The target is a PPOX class F420-dependent oxidoreductase from unclassified Acidobacteriota.

Target sequence: MAVKIPQALKKILEDKAYGHVVTFNPAGRPELTMVWMDVDGDELLFNTAEGRRKPDNIRRNPRVIVSVQDRNNPQTYAVFHGKARVTDAGADAHIDKLAKRFLGVEKYPYRQPNEKRVIVRIGVERISGYGWS

Starting binder sequence: MSERNLAEFKELVRESLEEHGFDPERVSVRRDDDGEVLVEVDGDFDKLVDLIIVLARADNEIGRRFPHDLAPFQ

Computed backbone of the complex, before any changes:
């Protein structure tokens, strides 16, 4: 059952938050990578491309864990447990939105030839952590 | 992440795991086929969330030293 993301955490997420996303590989082992994190209503989201490990892992096992640290107070962090889905609507505009936020440029400058952008959306089921409530 | 920054990340991860009582041999820091640095955990997940936090703090520390290294891999 999806839960609401508290406003204090939305503020952290909107302030150039880096997310550590855990997905599970074919052997069931956790893989941790770092992404530009975003929030939309009560969903977390990030942008990636087809052919990468994260979307392949998520389609196989939608369970994800995301850790976010408050960039203004490193002792403050949140851990989100939820289920992810991969979608393509608005993905090109979204990576450019993130590039503007994190790099200050209008378009994401690291697109690969014939790359197809996707959005991973995460319905949050549980939140833990320290310092944000 | 440059090869020098990756070496620093690997060392920080090892140190952080040892400080928190985790066996660093159960954690692999590597590049995948797309060149993205990932941390893979081998073994039991009894304290997975605690491990994630340790690894995330190490990764954030490297990111503070070398900002924008992850931008090509979004």
């Amino acid at each position: 059952m999806a839960v609401k993301i508290p406003q204090a955490l939305k503020k952290i997420l909107e302030d150039k938050a880096y997310g550590h996303v855990v997905t599970f590989n074919p052997a069931g082992r956790p893989e941790l990578t770092m992404v530009w994190m975003d929030v939309d209503g009560d969903e977390l989201l990030f942008n990636t491309a087809e052919g990468r490990r994260k979307p392949d892992n998520i389609r196989r096992n939608p369970r994800v864990i995301v850790s976010v640290q408050d960039r203004n107070n490193p002792q403050t962090y949140a851990v989100f447990h939820g289920k992810a889905r991969v979608t393509d609507a608005g993905a090109d505009a979204h990576i450019d939105k993130l590039a503007k936020r994190f790099l200050g440029v209008e378009k994401y400058p690291y697109r690969q030839p014939n790359e197809k952008r996707v959005i991973v959306r995460i319905g949050v089921e549980r939140i833990s952590g320290y310092g944000w409530s | 992440m440059s090869e020098r920054n990756l070496a620093e990340f690997k060392e920080l991860v090892r140190e952080s795991l040892e400080e928190h009582g985790f066996d660093p041999e159960r954690v692999s820091v590597r590049r995948d086929d797309d060149g993205e640095v990932l941390v893979e955990v081998d073994g039991d997940f009894d304290k997975l969330v605690d491990l994630i936090i340790v690894l995330a703090r190490a990764d954030n520390e490297i990111g503070r030293r070398f900002p924008h290294d992850l931008a090509p891999f979004q």

None of these binders has been made or tested, so every structure and binding effect is a computed prediction.

## Variant 1

Q: If the binder carries D to P at position 42, does its predicted binding get stronger?

A: No, it stays about the same. Loop residue D42 forms a salt bridge with target R29, while proline only grazes target R29 and P30. That charge pair seems dispensable. The starting design stays.

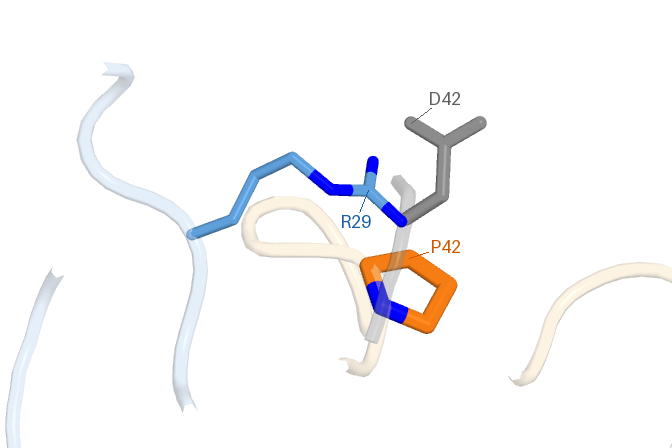
D to P at position 42 beside target R29, with the old side chain gray, the new one orange and target residues blue. The close-ups each come from a single predicted structure, whose polar contacts are dashed; the text follows the consensus of the predictions, so the two can differ.

## Variant 2

Q: With F to Y at position 73, is the binder expected to bind less well than the best design so far?

A: No, about as well. Either ring in this binder loop only brushes target R52 and Y108, so the added hydroxyl appears to offer little. F73 stays.

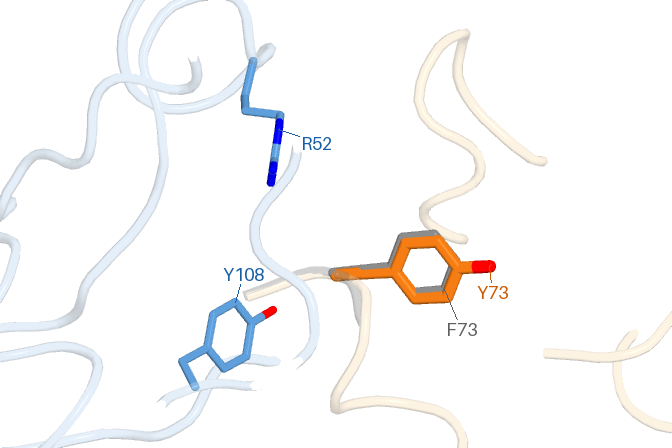
F to Y at position 73, with target R52 and Y108.

## Variant 3

Q: Is the variant with D to Y at position 32 predicted to be worse at binding?

A: Yes, far worse, and it is dropped. Like the aspartate in the binder's first strand, tyrosine rests against target R53, but it has no negative charge to complement the arginine. Binder E40 also loses its salt bridge with target R29, although binder D34 gains one with target R52.

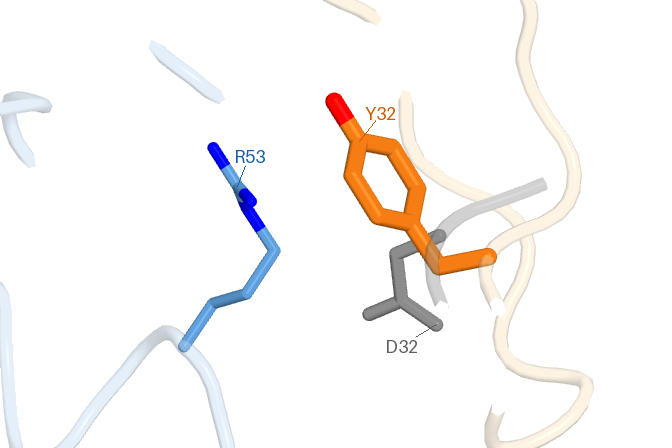
D to Y at position 32, with target R53.

## Variant 4

Q: Do D to W at position 32, F to V at position 45 and R to V at position 57 together strengthen predicted binding?

A: No, it weakens greatly, and none is kept. Binder W32 lies against target R53, again without a charge. The smaller V45 in a binder loop loses phenylalanine's contact with target P30. In the binder's second helix, V57 cannot make arginine's hydrogen bond to the backbone of target P74. Any of these could contribute.

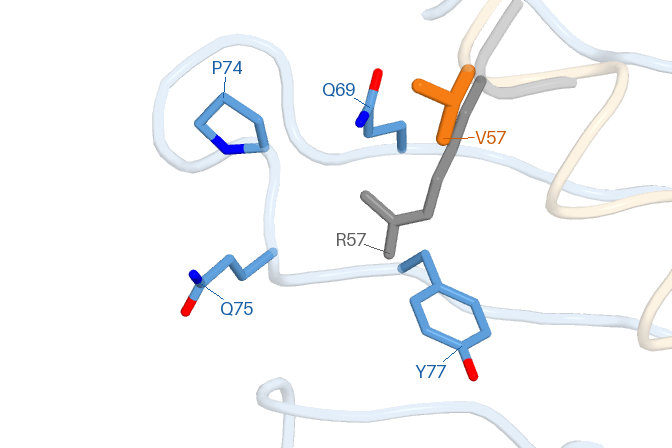
R to V at position 57, with target Q69, P74, Q75 and Y77.

## Variant 5

Q: With V to P at position 39, N to F at position 60 and R to S at position 64, should the binder bind less well?

A: Yes, it is predicted to bind much less well, and is discarded. In the binder's second strand, V39 shares a backbone hydrogen bond with target L32. Proline lacks an amide hydrogen and loses that bond, a plausible but unisolated cause. In the binder's second helix, F60 trades a hydrogen bond to target Q69 for packing against Q69 and P74, and S64 gives up a faint contact with Q69.

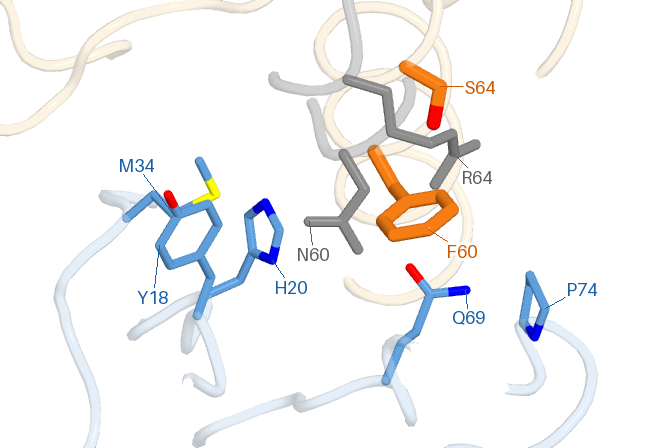
N to F at position 60 and R to S at position 64, with target Y18, H20, M34, Q69 and P74.

## Variant 6

Q: Is the variant with V to H at position 39 worse in predicted binding than the best design so far?

A: Yes, far worse, so V39 stays. Histidine keeps both the backbone bond and the packing with target L32, so these contacts do not explain the drop. A larger, polar ring may fit poorly here, and binder D59 loses its hydrogen bond to target H20.

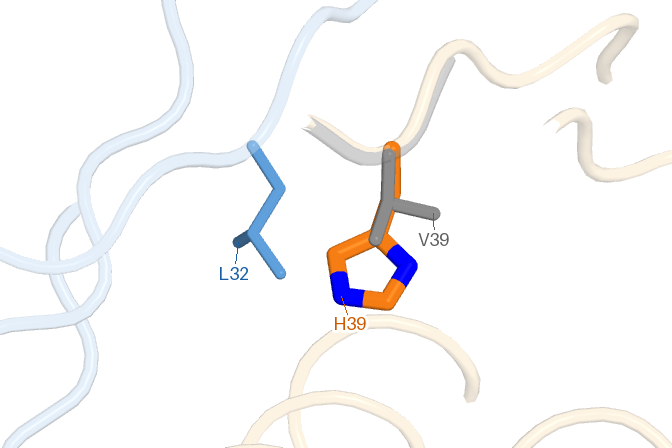
V to H at position 39, with target L32.

## Variant 7

Q: If the binder carries K in place of P at position 72, does modelled binding get stronger?

A: No, it hardly changes, and P72 remains. Both residues in this loop rest on target Y110 and hydrogen-bond to target Y108 through their backbone, an interaction that needs no particular side chain.

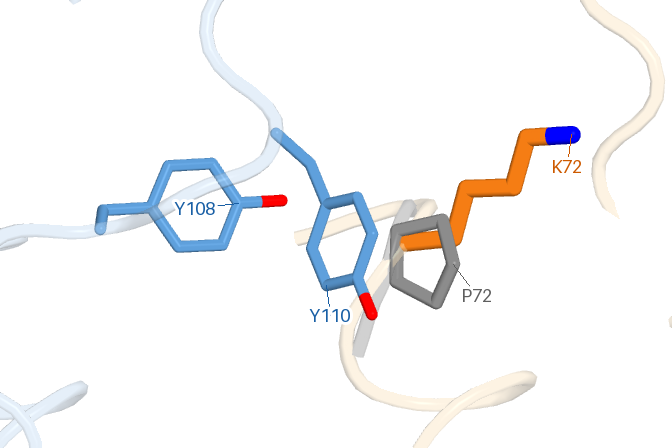
P to K at position 72, with target Y108 and Y110.

## Variant 8

Q: Is D to N at position 32 expected to make the binder bind less well?

A: Yes, much less well, so D32 stays. Asparagine is nearly aspartate's size but neutral, and it only skims target R53. The salt bridge from binder E40 to target R29 disappears again. With tyrosine also faring badly, the likeliest reading is that negative charge matters here.

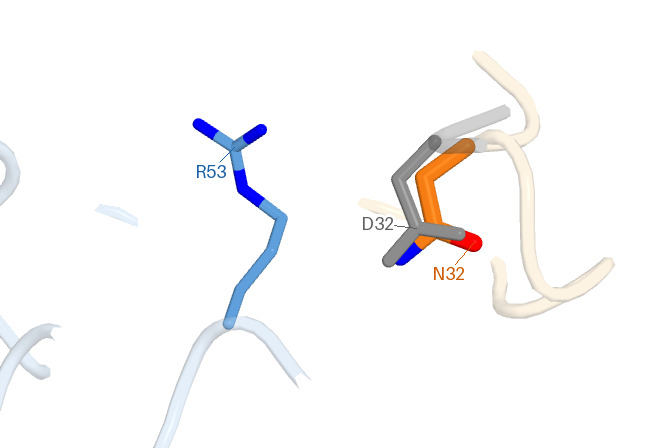
D to N at position 32, with target R53.

## Variant 9

Q: Is the variant with G to H at position 63 a worse binder in the predictions?

A: No, it is better, and becomes the best design so far. Glycine in the binder's second helix has no lasting target contact, whereas histidine reaches target M34. The ring probably fills unused space, and replacing flexible glycine may also steady the helix.

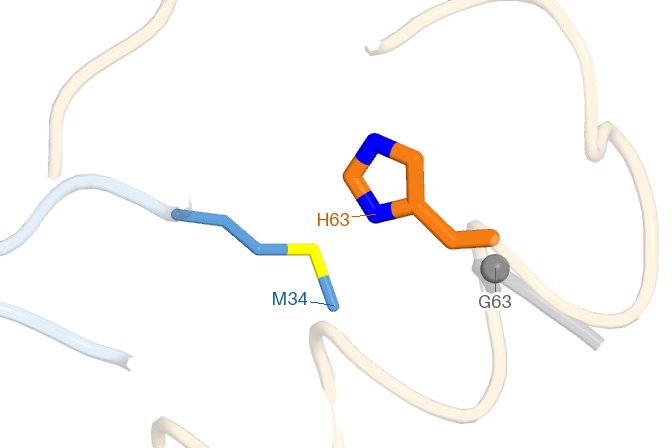
G to H at position 63, with target M34.

## Variant 10

Q: Does adding F to H at position 73 strengthen predicted binding?

A: No, it stays about level, and F73 is retained. Phenylalanine lightly touches target R52 and Y108, and histidine lightly touches M34 and R52. Nearby, binder P72 gains packing while L70 and A71 lose some, changes that may cancel out.

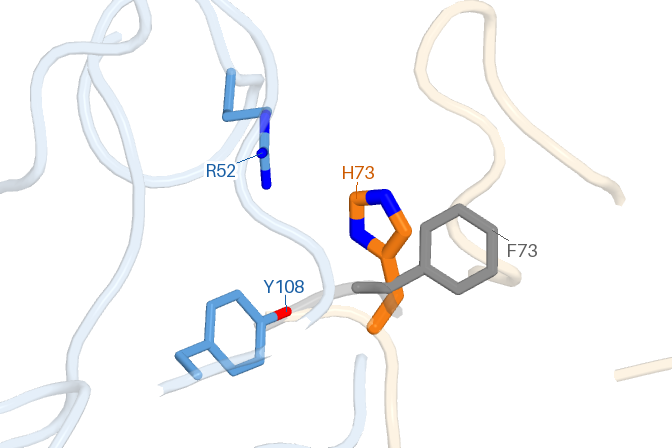
F to H at position 73, with target R52 and Y108.

## Variant 11

Q: With I to V at position 52, is the binder predicted to bind less well?

A: No, about as well, and I52 stays. Isoleucine in the second helix meets target V22 and I65, while valine meets V22 and L32, and binder L48 takes over the I65 contact. This nonpolar patch seems to accept either branched side chain.

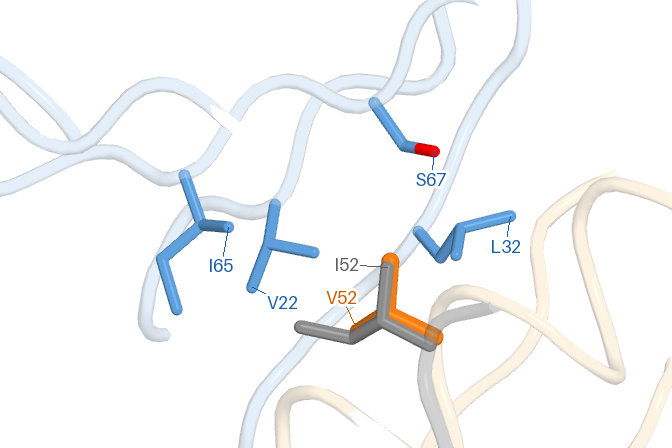
I to V at position 52, with target V22, L32, I65 and S67.

## Variant 12

Q: Is the variant with L to S at position 48 expected to be worse at binding?

A: Yes, worse, so it is set aside. Leucine in the binder's second helix lies against target F24 and P30. Small, polar serine makes no stable contact, probably leaving that hydrophobic surface uncovered.

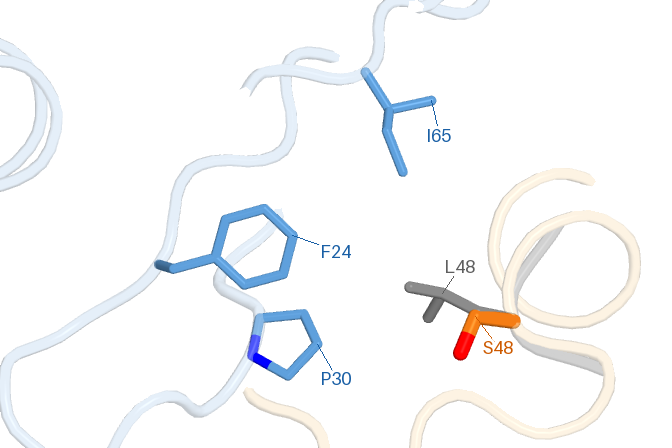
L to S at position 48, with target F24, P30 and I65.

## Variant 13

Q: If the binder carries E to D at position 36, R to N at position 57 and D to N at position 59, does predicted binding get stronger?

A: No, it is about the same, and none is carried forward. Binder strand residue D36 keeps the salt bridge with target K54. In the binder helix, N57 hydrogen-bonds to target Q69 instead of the P74 backbone, and N59 keeps the hydrogen bond to target H20 but loses contact with M34. Preserving or exchanging polar links may explain the tolerance.

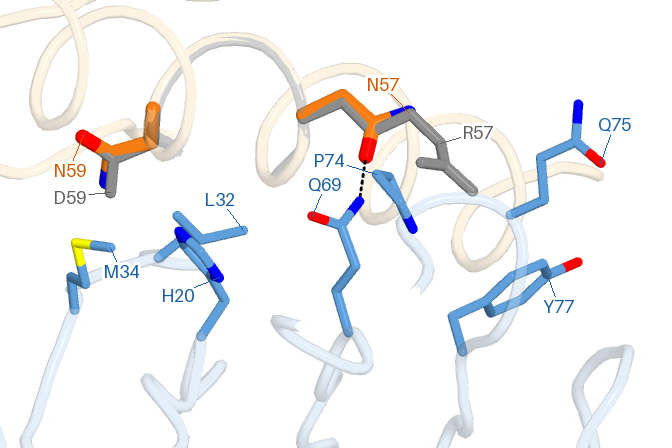
D to N at position 59 and R to N at position 57, with target H20, Q69, P74 and their neighbours.

## Variant 14

Q: Does L to M at position 38 leave the binder binding less well in the model?

A: No, about as well, and L38 remains. Both side chains extend from the second strand to lie against target E31 and R53, so a similarly sized nonpolar residue seems to serve equally.

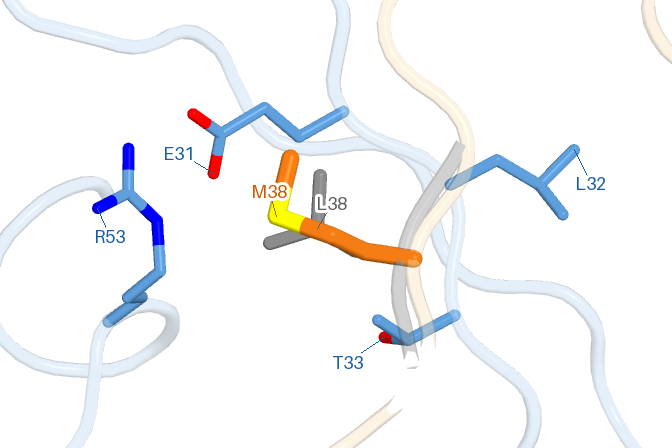
L to M at position 38, with target E31, L32, T33 and R53.

## Variant 15

Q: Is the variant with V to A at position 37, V to I at position 41 and N to L at position 60 predicted to be worse?

A: No, it is better, and all these replacements join the best design so far. In the binder's second strand, A37 contacts the target only lightly, as valine does, and I41 preserves the backbone bond and packing with target P30. Binder L60 exchanges a hydrogen bond to target Q69 for packing against Y18, H20 and Q69. Covering those rings could help, but no replacement can be credited separately.

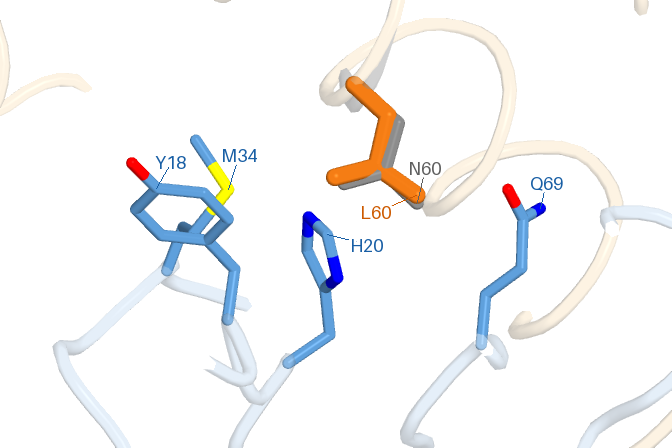
N to L at position 60, with target Y18, H20, M34 and Q69.

## Variant 16

Q: Do V to I at position 39, F to D at position 45 and F to H at position 73 strengthen predicted binding?

A: No, it weakens instead, and they are not kept. Binder I39 retains valine's contacts with target L32, but D45 loses the packing on target P30, and H73 loses a backbone hydrogen bond to target R52. Since H73 makes little difference in variant 10, suspicion falls more on the others, though neither is isolated.

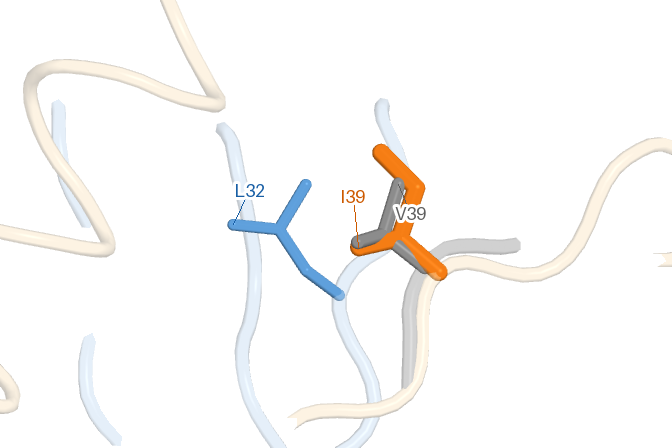
V to I at position 39, with target L32.

## What the target wants

The best design overall is variant 15, which carries A37, I41, L60 and H63. It is predicted to bind far better than the start, with a confidently modelled interface.

Final binder sequence: MSERNLAEFKELVRESLEEHGFDPERVSVRRDDDGEALVEIDGDFDKLVDLIIVLARADLEIHRRFPHDLAPFQ

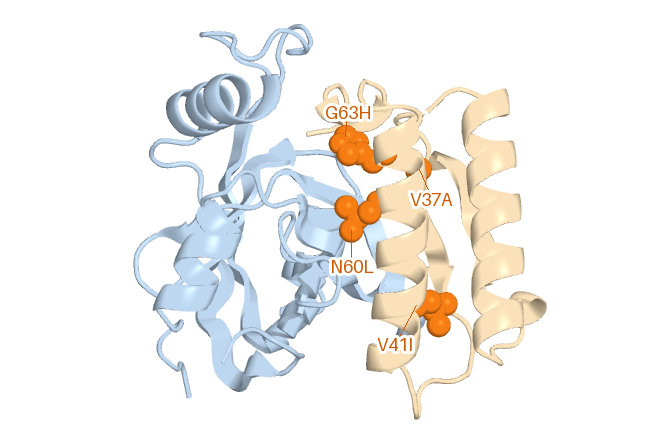
The final complex, with the target pale blue, the binder pale orange and the side chains that differ from the start as orange spheres.

The predictions favor a binder strand whose backbone pairs with target L32 and P30 through positions 39 and 41, with valine at 39. They favor aspartate at binder position 32 beside target R53. Acidic residues at binder positions 36 and 40 pair with target K54 and R29.

Along the binder's second helix, they favor leucine at 48 and a branched nonpolar residue at 52, covering target P30, V22 and L32. Binder D59 hydrogen-bonds to target H20, though asparagine can too. Binder L60 lies against target Y18 and H20, while H63 packs against M34 and, in the final model, hydrogen-bonds to Y18.

The binder's tail, positions 70 to 74, holds target W36, Y108 and Y110 through packing and backbone bonds. Positions 72 and 73 tolerate the single replacements tried, as do 38 and 42.

The predictions argue against removing the charge at binder position 32, putting histidine at 39 or shrinking 48 to serine. Proline at 39 and the loss of F45 also look risky, though both appear only alongside other replacements.